The target is SoxS, the superoxide response transcriptional regulator of Enterobacterales.

Target sequence: MSHQQIVQTLIEWIDEHIDQPLNIDVVARKSGYSKWYLQRMFRQVMHQTLGDYIRQRRLSMAAVELRTTQRPIFDIAMDLGYVSQQTFSRVFRREFDRTPSDYRHQISA

Starting binder: QQQEELNREVREYVRVFRRFIRELSRQGIDVTPRKAIYAFLRVFFRFKRRHPGGNPDDFFNTEEYRRLIEELRREQ

Predicted complex (target, then binder):
């Protein structure tokens, strides 16, 4: 099985479990690969770390929630595993160049 | 550049999700917004990976979409 095939399988599993506690240790335990091997494969195929992928995917989900629901930003942040709304807002702004509140109220893309 | 691509992807997800919500409403499926969006994104992410560059509206003609609707109907 190629590294590309392995990584695609891992991505599918990650996406299906994105709303649960998830980090490199969890993925390693479920997959049976070492953390070192996982990061190597992920970097080769995806050109980013596994942690970066999980973070970016969760932020994409948050962005969709912000635009399509009225859920409090605090609840969105807690569901994505952030220790505070302040931390979530800082990370979100880094990726989307806007705070969660500004992003939610943006009229168009 | 990366921010622009991410914004473009999210706009697509939002548009298709809004169509999905209209479909749930039309079929009388009543689930929480959180359940709807998480279930949708899980299945739609898989669809997008399997059809890179394809028309996102083709999602509604897939077996994955039909199974998702059946799953949500049983869970309401």
């Amino acid at each position: 099985m190629s590294h590309q095939q392995i990584v695609q399988t891992l991505i599918e599993w990650i996406d299906e479990h994105i709303d649960q506690p998830l980090n490199i240790d969890v993925v390693a335990r479920k997959s049976g690969y070492s953390k070192w091997y996982l990061q190597r494969m992920f970097r080769q195929v995806m050109h980013q770390t596994l942690g970066d992928y999980i973070r970016q995917r969760r932020l994409s989900m948050a962005a969709v929630e912000l635009r399509t629901t009225q859920r409090p930003i605090f609840d969105i942040a807690m569901d994505l595993g952030y220790v505070s709304q302040q931390t979530f807002s800082r990370v979100f702004r880094r990726e989307f160049d806007r705070t969660p509140s500004d992003y939610r109220h943006q009229i168009s893309a | 550049q990366q921010q622009e691509e991410l914004n473009r992807e999210v706009r697509e997800y939002v548009r298709v999700f809004r169509r999905f919500i209209r479909e749930l409403s039309r079929q009388g499926i009543d689930v929480t917004p959180r359940k709807a969006i998480y279930a949708f994104l899980r299945v739609f992410f898989r669809f997008k990976r399997r059809h890179p560059g394809g028309n996102p509206d083709d999602f509604f003609n897939t077996e994955e979409y039909r199974r998702l609707i059946e799953e949500l109907r049983r869970e309401q």

Every structure here is a computer model, and every effect on binding is predicted from those models rather than measured.

The first mutant makes two swaps in the binder's second helix, Ile37 to Tyr and Tyr38 to Arg. Versus the parent sequence, it is predicted to be much the weaker binder. Tyr37 finds the backbone of the target's Met61 but loses Ile37's contact with Glu65. Arg38 bonds to the target's Asp19 backbone, giving up the old ring's contact with Met61 and hydrogen bond to Glu65. Either loss could matter, and neither swap is kept.

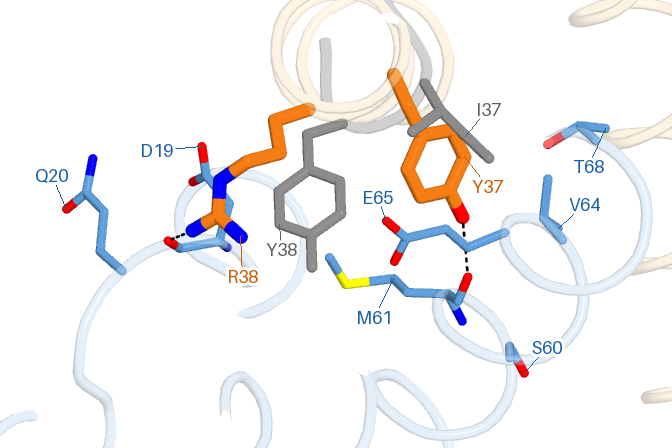
Ile37 to Tyr and Tyr38 to Arg near the target's Asp19, Met61, Val64 and Glu65, with old side chains gray, new ones orange and target residues blue. Each close-up shows one of several predicted models, with close polar atoms joined by dashes; the text follows the consensus of the predictions, so the two can differ.

Scoring Arg11 to Lys, in the first helix, suggests essentially unchanged binding. The arginine only grazes the target's Ala109, and lysine has no lasting partner, so little seems to be at stake. Arg11 stays.

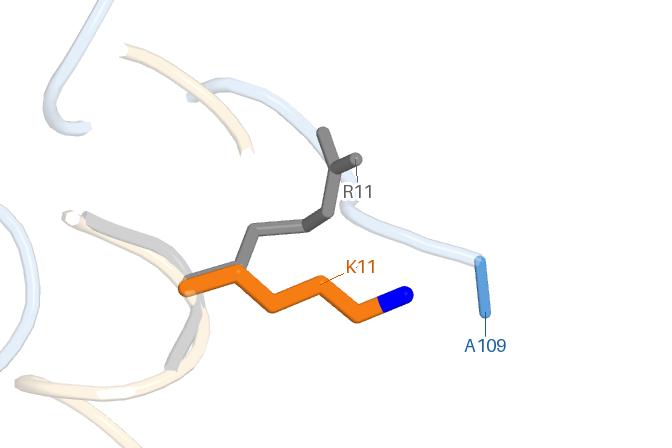
Arg11 to Lys beside the target's Ala109.

With Tyr38 to Trp and Leu41 to Asp, predicted engagement with the target fades sharply. The model cannot place this mutant reliably, so its contacts are unknown. Leu41 normally rests against the target's Met61, plausibly a poor home for a charge, though the bulkier ring may also contribute.

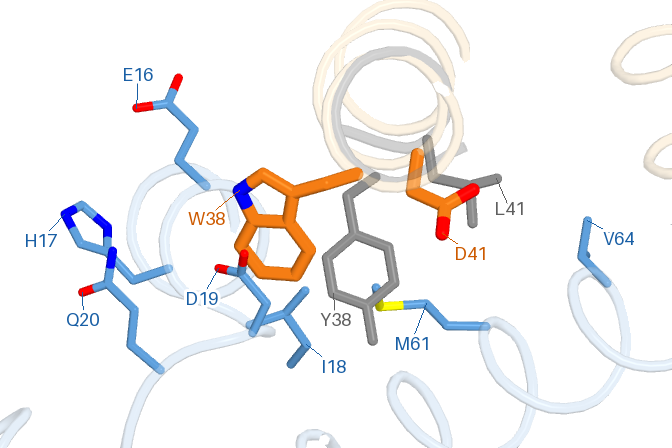
Tyr38 to Trp and Leu41 to Asp, overlaid on the earlier design's pose, near the target's Asp19, Met61 and Val64.

Here is the call for Val14 to Ala with Arg49 to Met: predicted binding is down. Val14 nestles among the target's Val64, Arg67 and Thr68, a patch that alanine hardly reaches. Met49 still meets the target's Ile11 but cannot form the salt bridge to Asp15. Both swaps remove something that looks useful, and both are dropped.

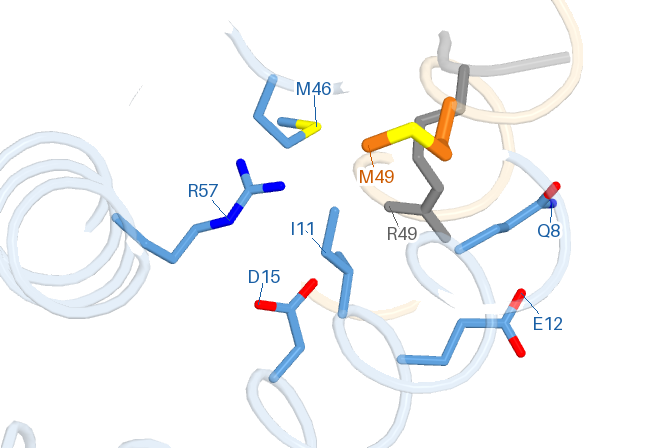
Arg49 to Met near the target's Gln8, Ile11, Glu12, Asp15 and Arg57.

After Gln3 to Lys and Val14 to Tyr, the modelled grip loosens. Lys3 gains a salt bridge to the target's Asp97 and a hydrogen bond to the Arg94 backbone. Tyr14, however, loses touch with the target's Val64, and the binder's Arg18 lets go of the Arg67 backbone. The large ring may cost more than the lysine brings.

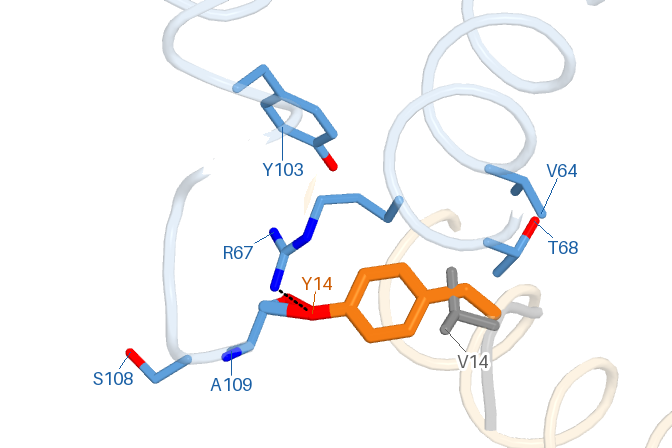
Val14 to Tyr near the target's Val64, Arg67 and Thr68.

Next come Gln3 to Glu and Val10 to Asp. This mutant probably binds far more weakly than the parent sequence, according to the prediction. Glu3 finds no stable partner near the target's acidic Glu95 and Asp97. Asp10 hydrogen bonds to the target's Tyr103 but abandons Ser60 and Ala63, while the binder's Leu6 slips off Glu95 and Phe96. Negative charge may suit this region poorly.

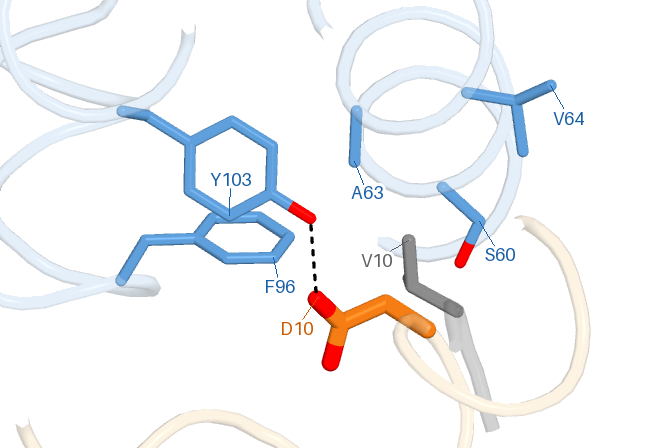
Val10 to Asp among the target's Ser60, Ala63, Phe96 and Tyr103.

Scoring Asn7 to Tyr with Arg18 to Trp suggests much poorer binding. Asn7 only brushes the target's Phe96 and Tyr103, while Arg18 hydrogen bonds to the Arg67 backbone. No trustworthy arrangement emerges for the mutant, so contacts cannot explain the result.

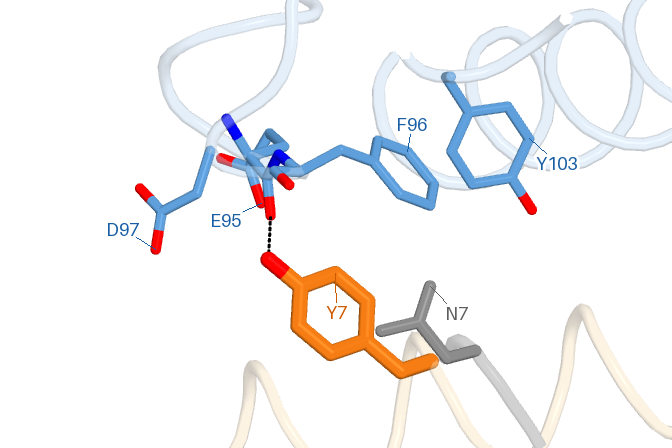
Asn7 to Tyr near the target's Glu95, Phe96, Asp97 and Tyr103.

Pair Tyr38 to Arg with Arg42 to Ser, and modelled engagement likely fades. Arg38 forms a salt bridge with the target's Asp19, but again lacks tyrosine's contacts with Met61 and Glu65. Ser42 falls mostly short of the target's Glu16, where the arginine lay. The new charge pair apparently does not cover these losses.

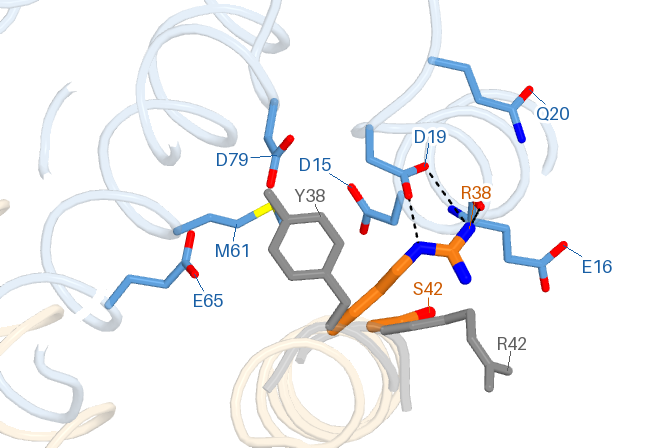
Tyr38 to Arg and Arg42 to Ser near the target's Glu16, Asp19, Met61 and Glu65.

The call for Arg42 to Trp with Arg49 to His is that predicted binding is far down. Trp42 lies across the target's Asp15 and Glu16, and His49 keeps only Ile11. The salt bridge from position 49 to Asp15 goes, as does the one from the binder's Arg46 to Glu16. Although the binder's Arg50 picks up Glu12, this acidic stretch seems to prefer the original arginines.

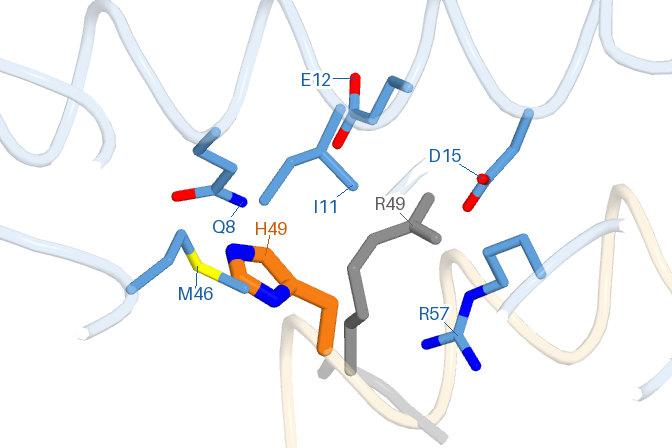
Arg49 to His near the target's Ile11, Glu12, Asp15 and Arg57.

With Arg11 to Tyr, the predicted grip neither tightens nor loosens appreciably. A glancing contact with the target's Ala109 becomes one with Ser108. As with lysine, the position appears too peripheral to matter, and the parent sequence is still the starting design.

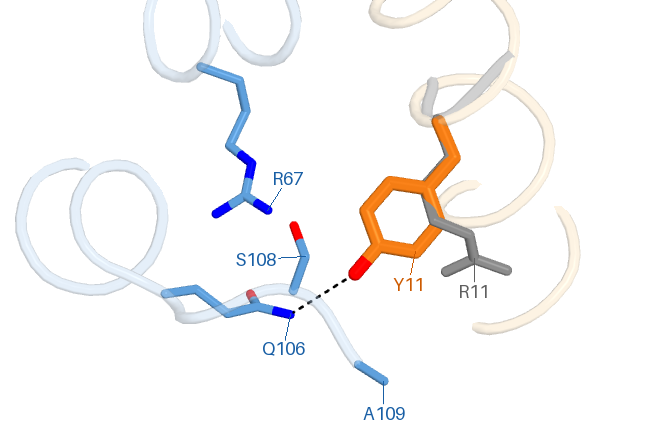
Arg11 to Tyr near the target's Ser108 and Ala109.

Now Val10 to Asn, on its own. Versus the parent sequence, this is predicted to be the stronger binder. Asparagine keeps valine's contacts with the target's Ser60, Ala63 and Phe96 and adds a hydrogen bond to Ser60. The binder's Gln3 and Asn7 also bond to the target backbone at Arg94 and Phe96. A neutral amide can apparently satisfy the serine without the cost of burying aspartate's charge. Asn10 joins the parent sequence.

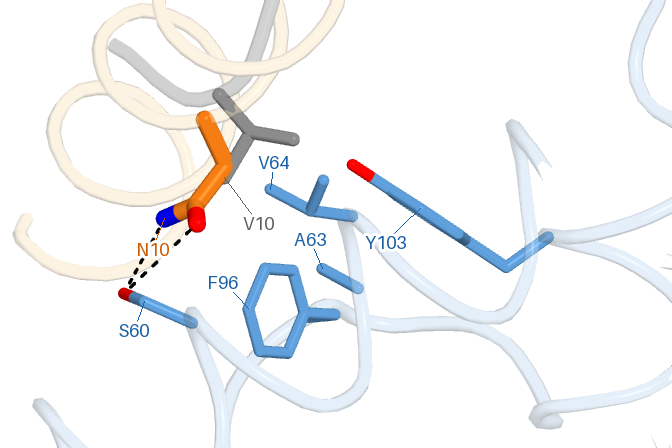
Val10 to Asn among the target's Ser60, Ala63 and Phe96.

Scoring Val14 to Ile suggests poorer binding. Both side chains touch the target's Val64 and Arg67, but the binder's Leu6 loses Glu95 and Phe96, and Gln3 loses Asp97. Perhaps the extra carbon nudges the helix out of position. Valine stays.

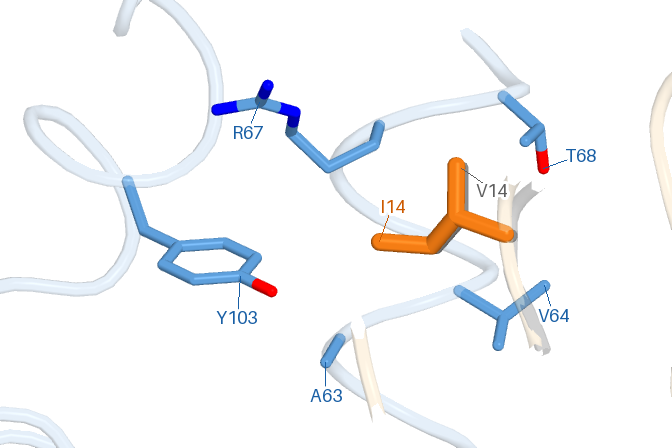
Val14 to Ile beside the target's Val64 and Arg67.

With Gln3 to Arg and Leu6 to Phe, predicted engagement intensifies. Arg3 keeps the bond to the target's Arg94 backbone, leans on Glu95 and forms a salt bridge with Asp97. Phe6 stays against the target's Phe96 and reaches Gln56. Complementary charge and a larger nonpolar surface could both help, and the two are carried forward together.

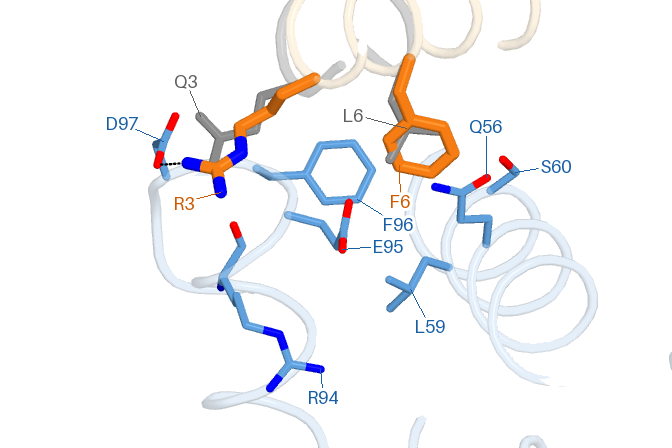
Gln3 to Arg and Leu6 to Phe near the target's Gln56, Arg94, Glu95, Phe96 and Asp97.

For Leu41 to Ser, the call is a steep drop in predicted binding. Leucine covers the target's Met61 and Val64. Serine hydrogen bonds to Arg57 and still touches Met61, but no longer reaches Val64. Since this swap comes alone, it suggests that nonpolar coverage here is worth more than the new bond. Leu41 remains.

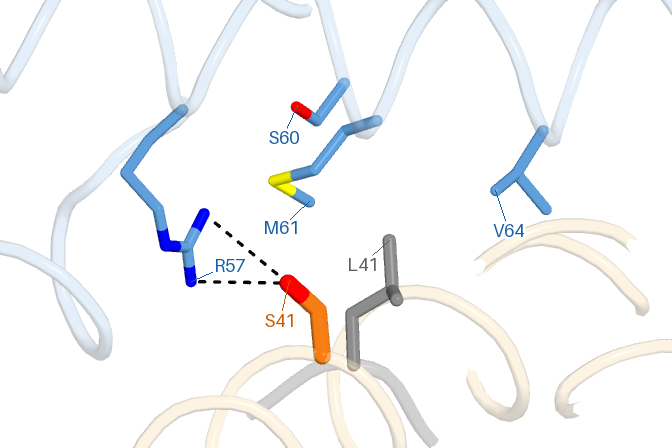
Leu41 to Ser near the target's Arg57, Met61 and Val64.

Under Phe6 to Tyr and Leu41 to Phe, the computed grip loosens. Tyr6 adds hydrogen bonds at the target's Gln56 and Ser60, and Phe41 keeps Met61 and Val64, though the binder's Asn10 loses Ala63 and Arg3 shifts against Glu95. The contacts offer no clear explanation, and neither swap is kept.

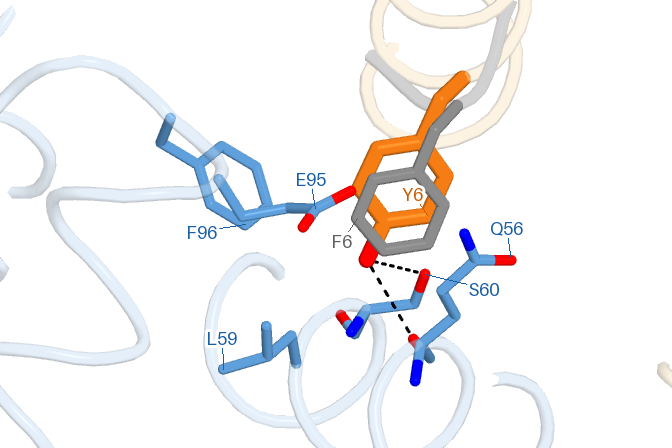
Phe6 to Tyr near the target's Gln56, Ser60, Glu95 and Phe96.

The next mutant has Tyr38 to His and Phe45 to Trp. It is probably a stronger binder than the parent sequence, the model predicts. His38 keeps contact with the target's Asp19 and Met61 while hydrogen bonding to Asp19 and the backbone of Asp15 and Glu16. Trp45 lies against the target's Asp15 and Arg57, as phenylalanine did. A compact polar ring seems to suit position 38, but the credit cannot be divided. Both swaps enter the parent sequence.

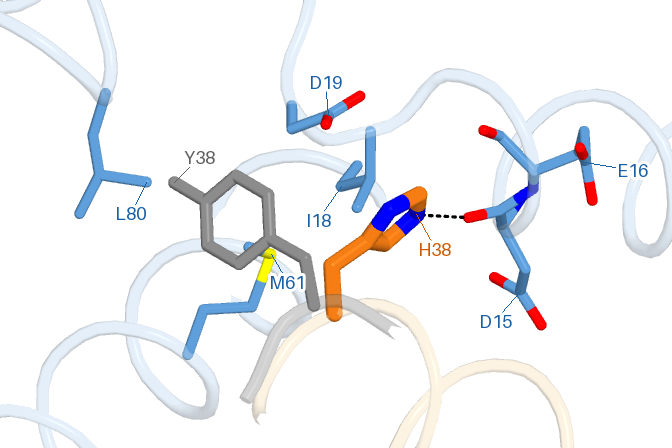
Tyr38 to His near the target's Asp15, Glu16, Asp19 and Met61.

Scoring Tyr13 to Met with Trp45 to Tyr suggests weaker binding. Met13 keeps the target's Ser60 and adds Val64. Tyr45 hydrogen bonds to Ser60 but leaves Asp15, and the binder's Leu41 comes away from Val64. Those losses may outweigh the gains, and the parent sequence stands.

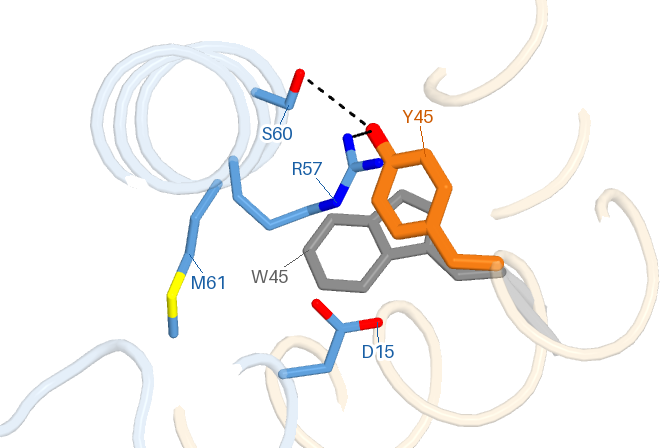
Trp45 to Tyr near the target's Asp15, Arg57 and Ser60.

With Leu41 to Ile and Arg42 to Asp, expected engagement falls away steeply. The mutant's placement is too uncertain to read contacts from. In the parent sequence, Arg42 touches the target's Asp15 and forms a salt bridge with Glu16, so repulsion of an aspartate is plausible. Isoleucine's branching could also fit poorly.

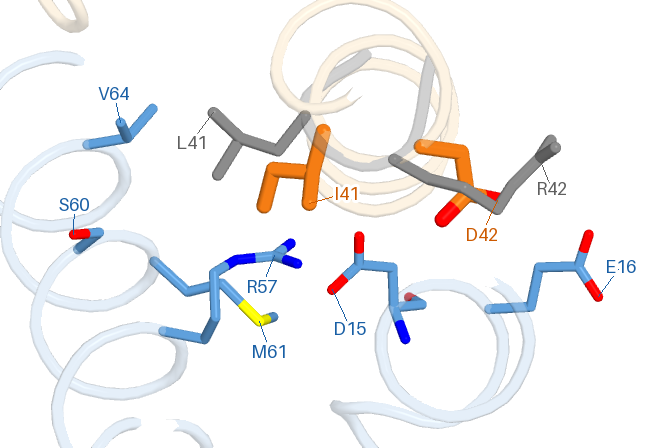
Leu41 to Ile and Arg42 to Asp near the target's Asp15, Glu16, Met61 and Val64.

The call for Phe6 to Gln with Val14 to Trp: predicted binding is down by a wide margin. Gln6 holds none of phenylalanine's contacts with the target's Gln56, Leu59, Glu95 and Phe96. Trp14 keeps Val64 and Arg67 and bonds to Tyr103, but the binder's Asn7 and Asn10 lose Phe96 and Ala63, respectively. Lost packing and added bulk may both unsettle the helix, and the swaps are dropped.

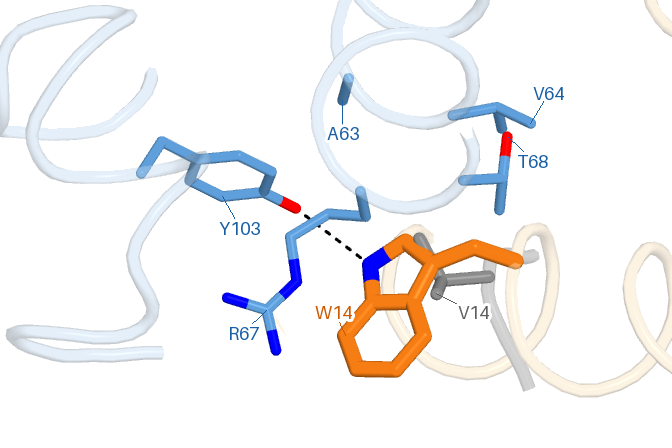
Val14 to Trp near the target's Val64, Arg67 and Tyr103.

The best design overall carries Gln3 to Arg, Leu6 to Phe, Val10 to Asn, Tyr38 to His and Phe45 to Trp. It is predicted to bind far better than the start, with a confidently modelled interface.

Final binder: QQREEFNRENREYVRVFRRFIRELSRQGIDVTPRKAIHAFLRVFWRFKRRHPGGNPDDFFNTEEYRRLIEELRREQ

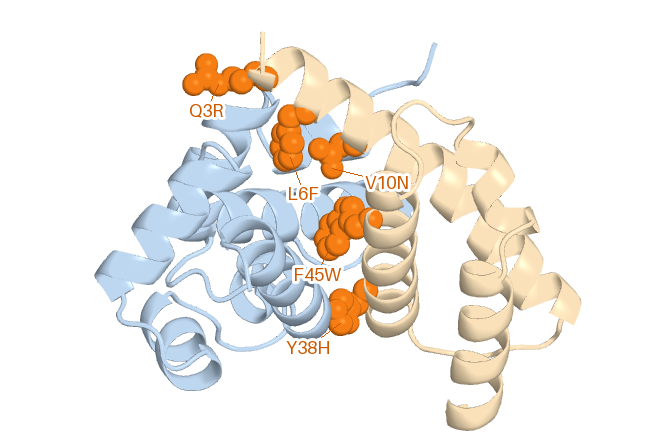
The final complex, with the target pale blue, the binder pale orange and side chains that differ from the start as orange spheres.

So what does SoxS want? On the binder's first helix, the predictions favor arginine at 3 near the target's Arg94 and Glu95, together with phenylalanine at 6 against Leu59 and Phe96. They favor a neutral hydrogen bonder at 10 for the target's Ser60, and valine at 14 against Val64 and Arg67. Position 11 seems indifferent.

On the second helix, they favor leucine at 41 over the target's Met61 and Val64, with histidine at 38 by Asp19 and tryptophan at 45 by Asp15 and Arg57, a pair that came in together. Arginines at 42, 46 and 49 complement the target's Glu12, Asp15 and Glu16.

The predictions argue against resizing Val14 or making position 41 small and polar. On the evidence of paired swaps, they also discourage acidic residues at 3, 10, 41 or 42 and removing the arginines that face the acidic stretch. A new hydrogen bond looks most useful when the packing around it survives.